A site built from β-strands and short loops poses a mixed chemical problem. Its exposed backbone needs hydrogen-bond partners, while its nonpolar side chains lie among charged ones that are costly to remove from water. The target here, a phage head-tail adapter protein from Alphaproteobacteria, presented such a surface to a nanobody (VHH).

Target sequence: MPGKSLIERIRFERPVSASDGQGGRKDGWETVITCRAQYTRLRGSEMVLADRLEGIQATVIRVRSAAQTRAVTTDWRIVDDRTGETFNIRSSIETDDRIYIDFAAESGVAT

Starting nanobody: EVQLVESGGGLVQPGRSLTLSCAASGFTFSNSTLGWYRQAPGKQRELVAAIFNGITLYADSVKGRFTISRDNAKNSIYLQMNSLRPEDTALYYCAKAKDLMSIQDGDGPNNYWGQGTQVTVSS

This is the structural model for those sequences.
Amino acid sequence: MPGKSLIERIRFERPVSASDGQGGRKDGWETVITCRAQYTRLRGSEMVLADRLEGIQATVIRVRSAAQTRAVTTDWRIVDDRTGETFNIRSSIETDDRIYIDFAAESGVAT
Amino acid sequence: EVQLVESGGGLVQPGRSLTLSCAASGFTFSNSTLGWYRQAPGKQRELVAAIFNGITLYADSVKGRFTISRDNAKNSIYLQMNSLRPEDTALYYCAKAKDLMSIQDGDGPNNYWGQGTQVTVSS
Repeated sequence: MPGKSLIERIRFERPVSASDGQGGRKDGWETVITCRAQYTRLRGSEMVLADRLEGIQATVIRVRSAAQTRAVTTDWRIVDDRTGETFNIRSSIETDDRIYIDFAAESGVAT
Repeated sequence: EVQLVESGGGLVQPGRSLTLSCAASGFTFSNSTLGWYRQAPGKQRELVAAIFNGITLYADSVKGRFTISRDNAKNSIYLQMNSLRPEDTALYYCAKAKDLMSIQDGDGPNNYWGQGTQVTVSS
């Protein structure tokens, strides 16, 4: 059981858009998954999204691979359940042994 | 079985350019985490650049000078090295990481390694 490395508690939230009851709409987030995670900072990272280069630090957030976590897409976000820190998901890769999914994410950086 | 074959190393003068190539086989290439690492004499092997799922990473010492790229049709990654300095002298390795956590671990057991190609930058 590799649980000793997954000490952080996170939420995966998907974007939602809902009526505000007055003919307008407001954007928000819906918590779908709460689980344990491990964080690792990638030193000297750059992200290239849609052919744009951005000089930002990536954090790798590891969770167990499961039907629910495999459903997460890059328009979702990750929230640290203890601190409230948010992370934008940039990519995901299931590990070769298929036990984990590694999310490349960025913390607190405006996009 | 994972195979990685580096080429393109050589002796060059400071300020010049070199392109390294790595041909890969034995795994699904397009979704793989791949990178270039280097080991200078007496130092630990370190990440130079990595590419995974539309993201590139660079060591601070090579940002702006080196560019990693991937060609899925040829199952290959490349390292374009510009403005080479004597400090870039090293044995350069191509690697496949088993996971993203391992990508910056130059000695990690979770990486598959090529045999390396020597780059020497000297006047």

Nothing was measured in a laboratory: every structure was predicted, and every effect was judged from the computed interface. Residues are numbered sequentially along each chain, without an antibody numbering scheme. Each step made two substitutions in the best nanobody so far, called the reference.

In the starting model, the binder's CDR2 loop laid Phe52, Asn53, Ile55 and Leu57 against the target. In its CDR3, Lys96 and Asp99 formed salt bridges, while Leu100, Met101 and Gln104 added packing and hydrogen bonds.

The first step made Ile55Phe and Leu57Asn in CDR2, and the modelled interface deteriorated sharply. Ile55 had rested against target Met47 and Arg90, and Leu57 against target Leu42 and Ser45. Phenylalanine demands more room, and asparagine puts a polar amide where a hydrocarbon had been. Either could have been costly, but the variant could not be placed reliably, so its contacts were unknown.

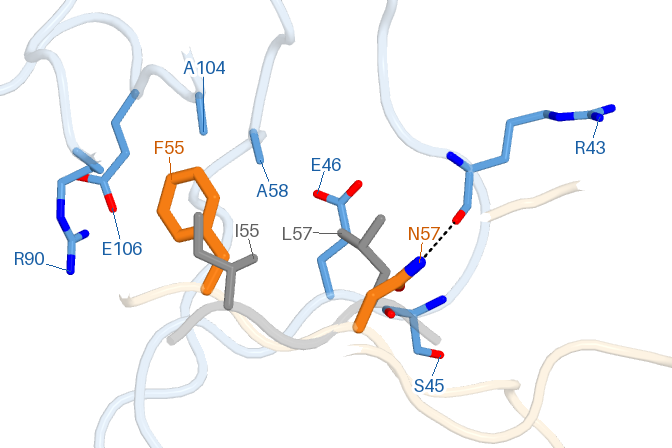
Ile55Phe and Leu57Asn, with old side chains in gray, new ones in orange and target residues, including Ser45, Glu46 and Arg90, in blue. Each close-up shows one of several predicted models, with close polar atoms joined by dashes; the text counts only contacts that most of the models share.

Leu57Ile with Asp99Tyr was predicted to impair binding severely. In CDR3, Asp99 had formed a salt bridge with target Arg62 and touched target Thr95. Tyrosine cannot supply that charge, and isoleucine branches closer to the backbone than leucine, which may have altered the fit against target Leu42. No dependable pose emerged to distinguish these explanations.

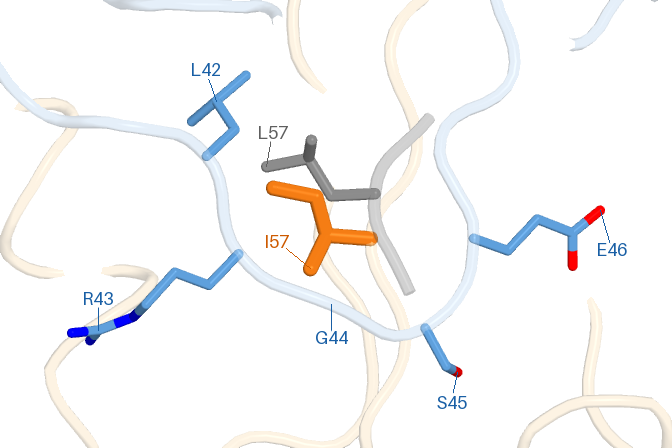
Leu57Ile beside the target stretch from Leu42 to Glu46.

Next came Tyr58Arg in CDR2 and Asp99Pro in CDR3, with a large deterioration of the modelled interface. Tyr58 had only grazed target Gly44 and Ser45. Proline removed the charge facing target Arg62 and would also restrict the loop's backbone, making it the likelier cause, although the new arrangement was uncertain.

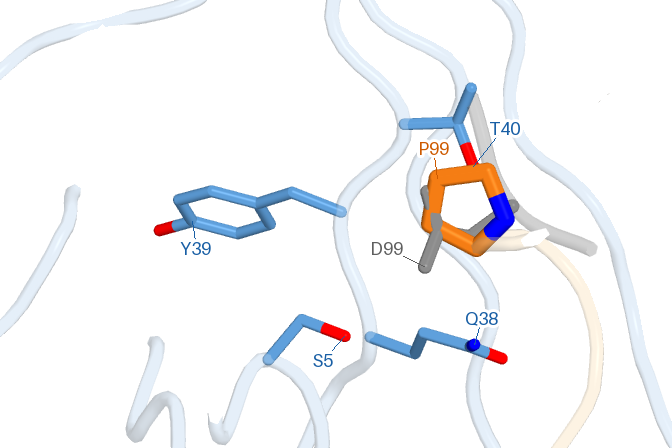
Asp99Pro, with the old binder overlaid on the new pose near target Gln38, Tyr39 and Thr40.

Combining Leu57Asn with Gln104Trp greatly impaired predicted binding. The binder's Gln104 had lain against target Leu42 and Arg43, hydrogen-bonding to the backbone of the latter. Both substitutions thus changed residues that covered target Leu42, which may explain why the nanobody found no convincing placement.

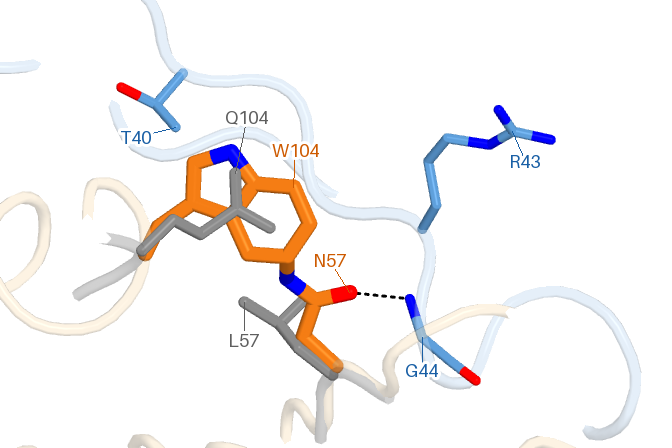
Leu57Asn and Gln104Trp, with the old binder laid onto the new pose and target Thr40, Arg43 and Gly44 drawn.

With Thr56Arg in CDR2 and Leu100Glu in CDR3, the modelled interface deteriorated markedly. Thr56 had made only glancing contact with target residues 46 to 48, whereas Leu100 had packed against target Val60 and Asp102 and bonded to that aspartate through its backbone. A glutamate there would bring negative charge up to a nonpolar side chain and another acid. That mismatch was plausible, but the pose was too uncertain to confirm it.

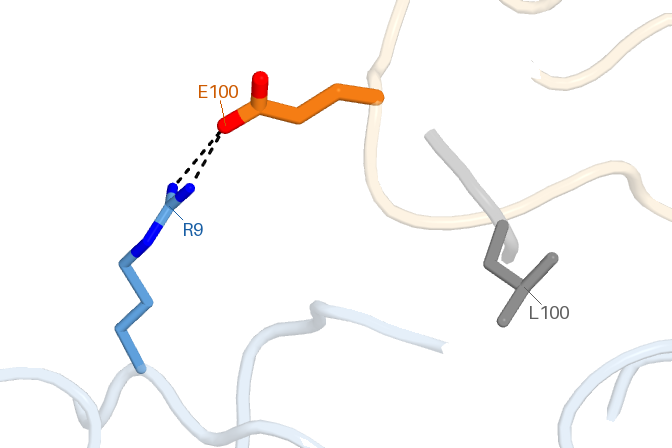
Leu100Glu and target Arg9, with the old binder superimposed on the new pose.

Thr33Asp in CDR1 and Ala59Phe in CDR2 were predicted to weaken binding greatly. The original residues had merely brushed target Ile93 and Gly44, respectively. Such light contacts did not explain the loss, and the variant gave no trustworthy pose. The starting design remained the reference.

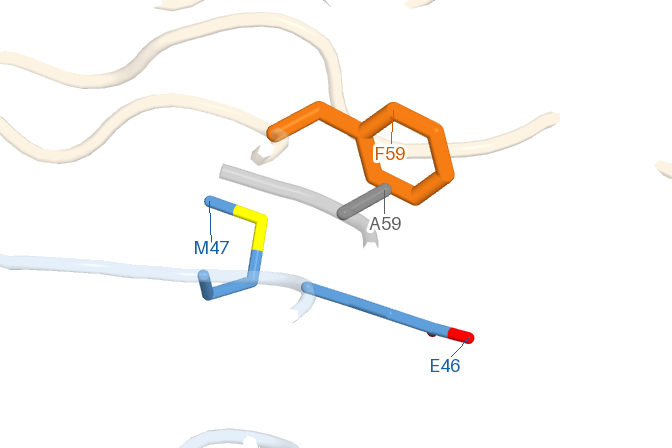
Ala59Phe with target Glu46 and Met47.

The following step paired Asn31Arg in CDR1 with Ile55Ala in CDR2, and the modelled interface improved. Asn31 had scarcely reached target Ile93, and the new arginine sat near target Arg98, a like charge offering no obvious benefit. Alanine gave up the packing against target Met47 and Arg90 and only skimmed target Ser91. Elsewhere, binder Asn53 exchanged its packing on that serine for a backbone hydrogen bond, and Lys63 in the binder's framework gained a salt bridge to target Glu54. The smaller side chain may have let CDR2 settle differently, though neither substitution was tested alone. Both were carried into the new reference.

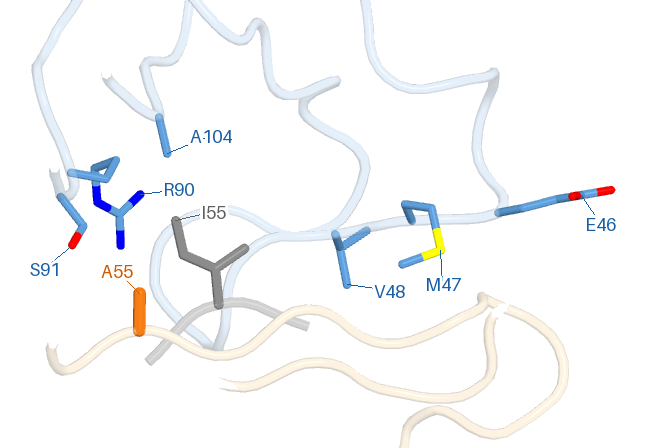
Ile55Ala among target residues including Met47, Arg90 and Ser91.

Thr33Ile together with Asn53Met impaired predicted binding. Both new side chains packed against target Ile93, but the hydrogen bonds from binder Asn53 to target Ser91 and the backbone of target Ser92 disappeared, as did the salt bridge to target Glu54. Extra nonpolar contact apparently did not repay the loss of polar bonds along this strand.

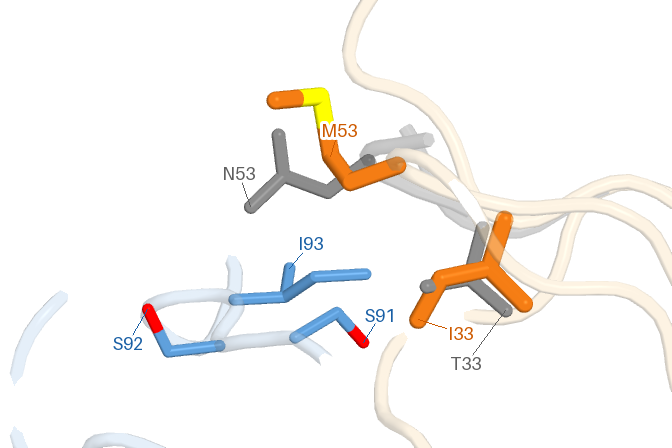
Asn53Met and Thr33Ile beside target Ser91, Ser92 and Ile93.

When Ser32Arg in CDR1 accompanied Asp99Ser, the modelled interface deteriorated. Binder position 32 traded a faint contact with target Ile93 for equally faint ones with target Glu94 and Asp96. Ser99 still touched target Thr95 and hydrogen-bonded to target Arg62. A neutral hydrogen bond may have been only a partial replacement for the salt bridge, even though serine removed a like charge near target Asp102.

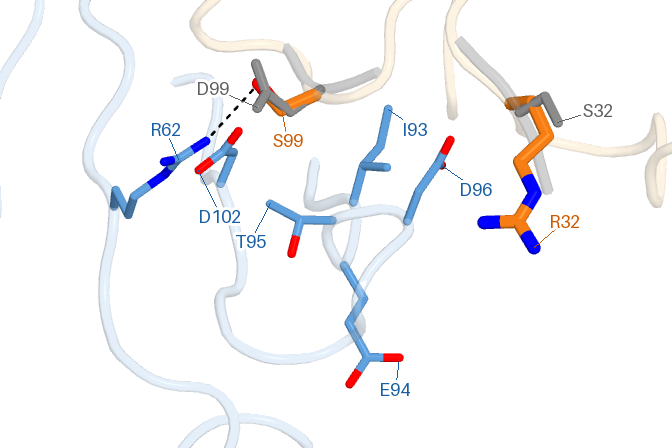
Asp99Ser and Ser32Arg with target residues including Arg62, Thr95 and Asp96.

Lys96Phe and Asp99Thr, both in CDR3, brought a steep fall in predicted binding. They removed two salt bridges at once, from binder Lys96 to target Asp96 and from binder Asp99 to target Arg62. These complementary charges may have helped to orient the loop, and the variant had no well-defined placement.

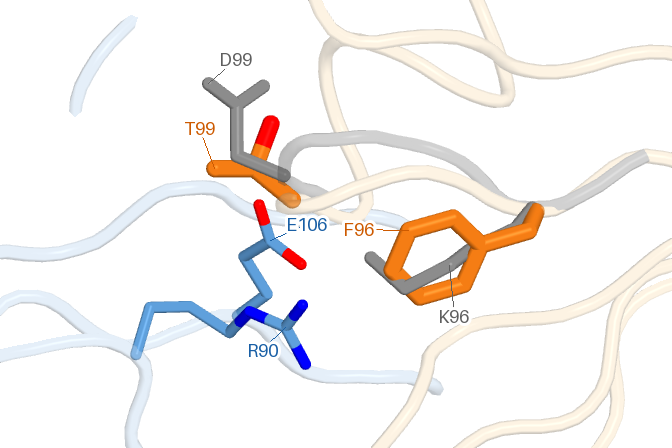
Asp99Thr and Lys96Phe, with the old binder overlaid on the new pose and target Arg90 and Glu106 drawn.

Asp99Thr was then combined with Arg31Tyr, and the modelled interface deteriorated severely. Tyrosine removed the positive charge near target Arg98, and binder Lys96 was retained, yet no reliable pose resulted. Suspicion therefore fell on the threonine shared with the previous step.

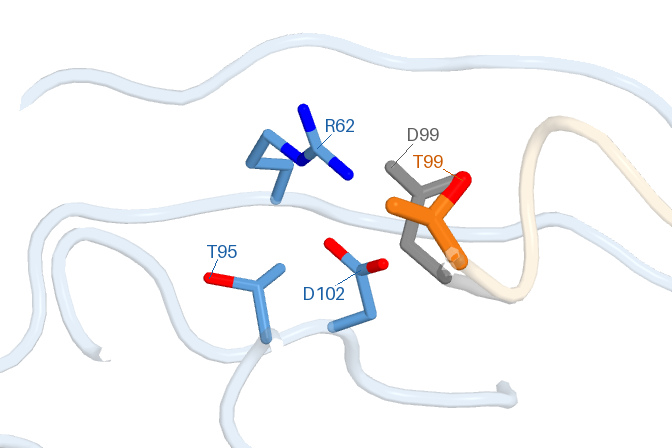
Asp99Thr with target Arg62, Thr95 and Asp102.

Thr33Met in CDR1 and Lys98Glu in CDR3 were predicted to impair binding. Both turned marginal contacts into closer ones: methionine lay against target Ile93, while glutamate packed against target Asp96 and made a backbone-to-backbone hydrogen bond with it. However, binder Lys63 lost target Glu54. Placing one acid beside another may also have offset the added contact.

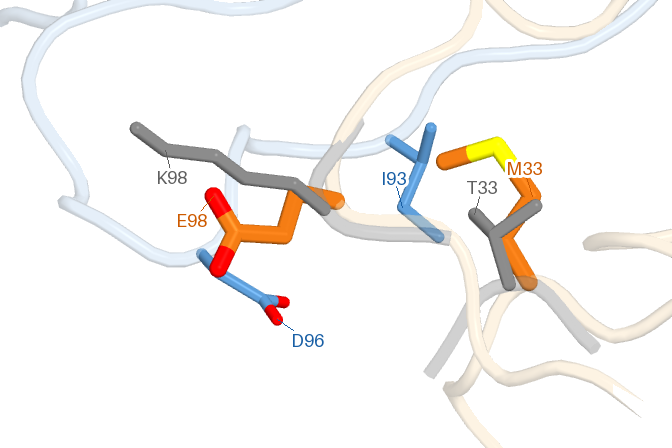
Lys98Glu and Thr33Met beside target Asp96 and Ile93.

After Phe52Val in CDR2 and Asp99Gly in CDR3, the modelled interface was far poorer. In the reference, Phe52 had rested on target Ser91 and Ala104. Valine has less reach, while glycine removes the partner of target Arg62 and loosens the backbone. With the new pose unresolved, either could have contributed.

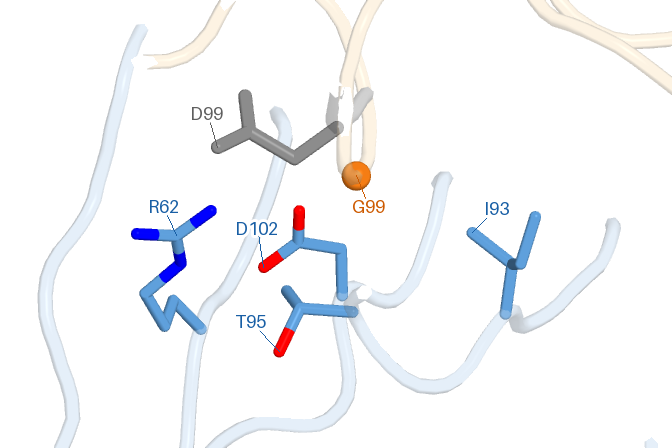
Asp99Gly with target Arg62, Ile93, Thr95 and Asp102.

Two tryptophans, Tyr58Trp and Met101Trp, reduced predicted binding. In CDR3, Trp101 kept methionine's contacts with target Gln38, Thr40, Val60 and Arg62, reached target Tyr39 and added a backbone hydrogen bond to target Asp102. In CDR2, Trp58 leaned on target Val48 but lost the backbone-to-backbone hydrogen bond that tyrosine had made with it. That loss, or the bulk of either ring, may have outweighed the gains.

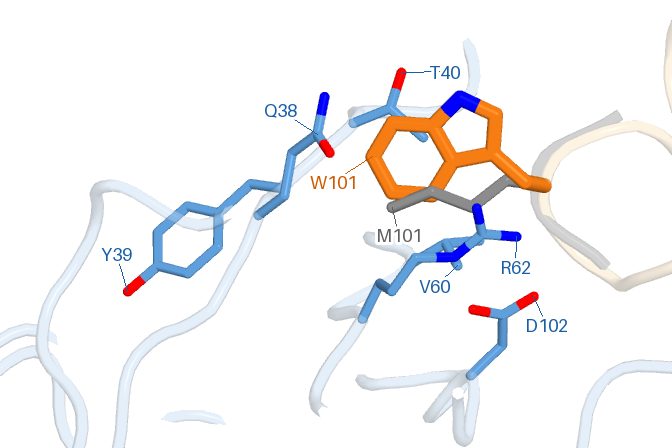
Met101Trp among target Gln38, Tyr39, Thr40, Val60, Arg62 and Asp102.

Phe52Val returned alongside Ala55Leu, and the modelled interface deteriorated. Leucine spread across target Met47, Leu49, Arg90 and Ser91, while valine replaced the ring's packing with a backbone hydrogen bond to target Ser91. The salt bridge to target Glu54 was lost. The setback was milder than when Phe52Val accompanied Asp99Gly, again suggesting that the binder's aspartate mattered.

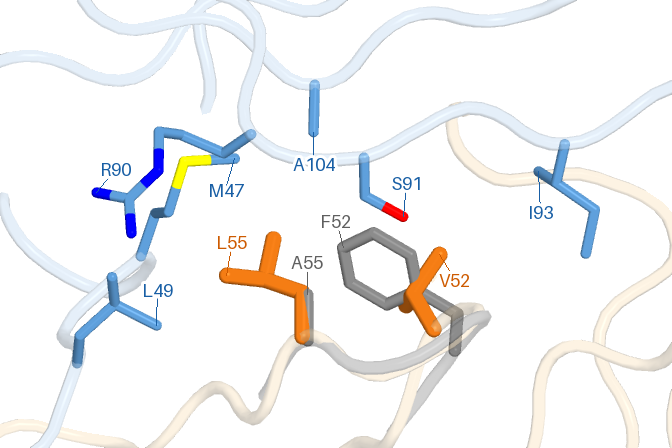
Ala55Leu and Phe52Val with target residues including Met47, Leu49, Arg90 and Ser91.

With Thr33Leu in CDR1 and Met101Phe in CDR3, the modelled interface improved greatly. Leucine, like threonine before it, hardly touched target Ile93. Phenylalanine retained methionine's partners and added target Tyr39 and a backbone hydrogen bond to target Asp102. Binder Ala55 now met target Met47, and binder Lys98 paired its backbone with that of target Asp96, although binder Phe52 left target Ala104 and the salt bridge to target Glu54 disappeared. A flat ring plausibly suited the broad patch around target Val60. Still, tryptophan had reached the same residues in a poorer design, so the contacts alone could not assign the credit. Both substitutions were kept.

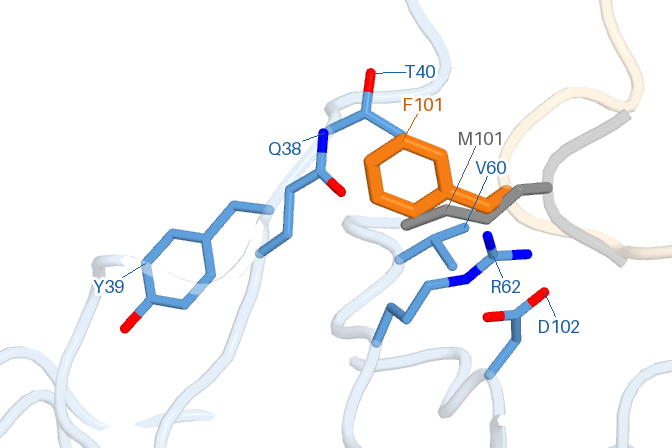
Met101Phe among target Gln38, Tyr39, Thr40, Val60, Arg62 and Asp102.

The best design overall thus carried Asn31Arg, Thr33Leu, Ile55Ala and Met101Phe. It was predicted to bind far better than the starting nanobody, with moderate confidence in its modelled interface.

Final nanobody: EVQLVESGGGLVQPGRSLTLSCAASGFTFSRSLLGWYRQAPGKQRELVAAIFNGATLYADSVKGRFTISRDNAKNSIYLQMNSLRPEDTALYYCAKAKDLFSIQDGDGPNNYWGQGTQVTVSS

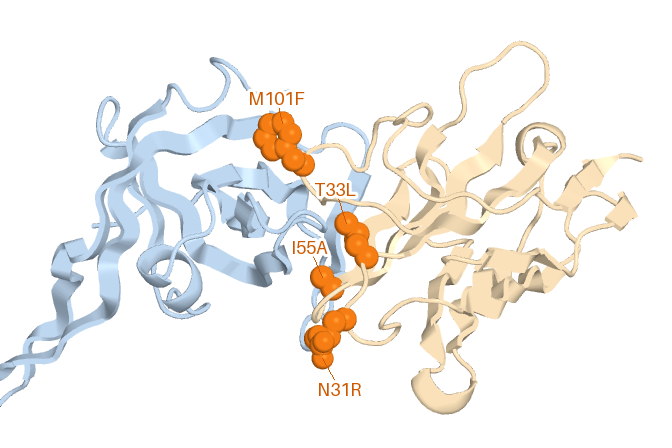
The whole final complex, with the target in pale blue, the binder in pale orange and the side chains that differ from the start as orange spheres.

Against this target, the predictions favored a CDR3 that combined complementary charges with nonpolar packing: Lys96 facing target Asp96, Asp99 facing target Arg62, Leu100 on target Val60, and Phe101 across target Gln38 to Thr40. Phe101 was favored in company with leucine at binder position 33. Every design that replaced Asp99 fared worse, though each also carried another substitution.

In CDR2, the predictions favored close backbone pairing, with binder Gly54, Thr56 and Tyr58 bonded to target Ala50, Val48 and Glu46. The preferred binder side chains were an aromatic Phe52, a hydrogen-bonding Asn53, a small Ala55 (introduced with Arg31), and Leu57, which covered target Leu42 together with binder Gln104. The predictions argued against removing the CDR3 salt bridges, placing acids near target Asp96 or Asp102, and trading hydrogen bonds along the target's strands for bulkier packing.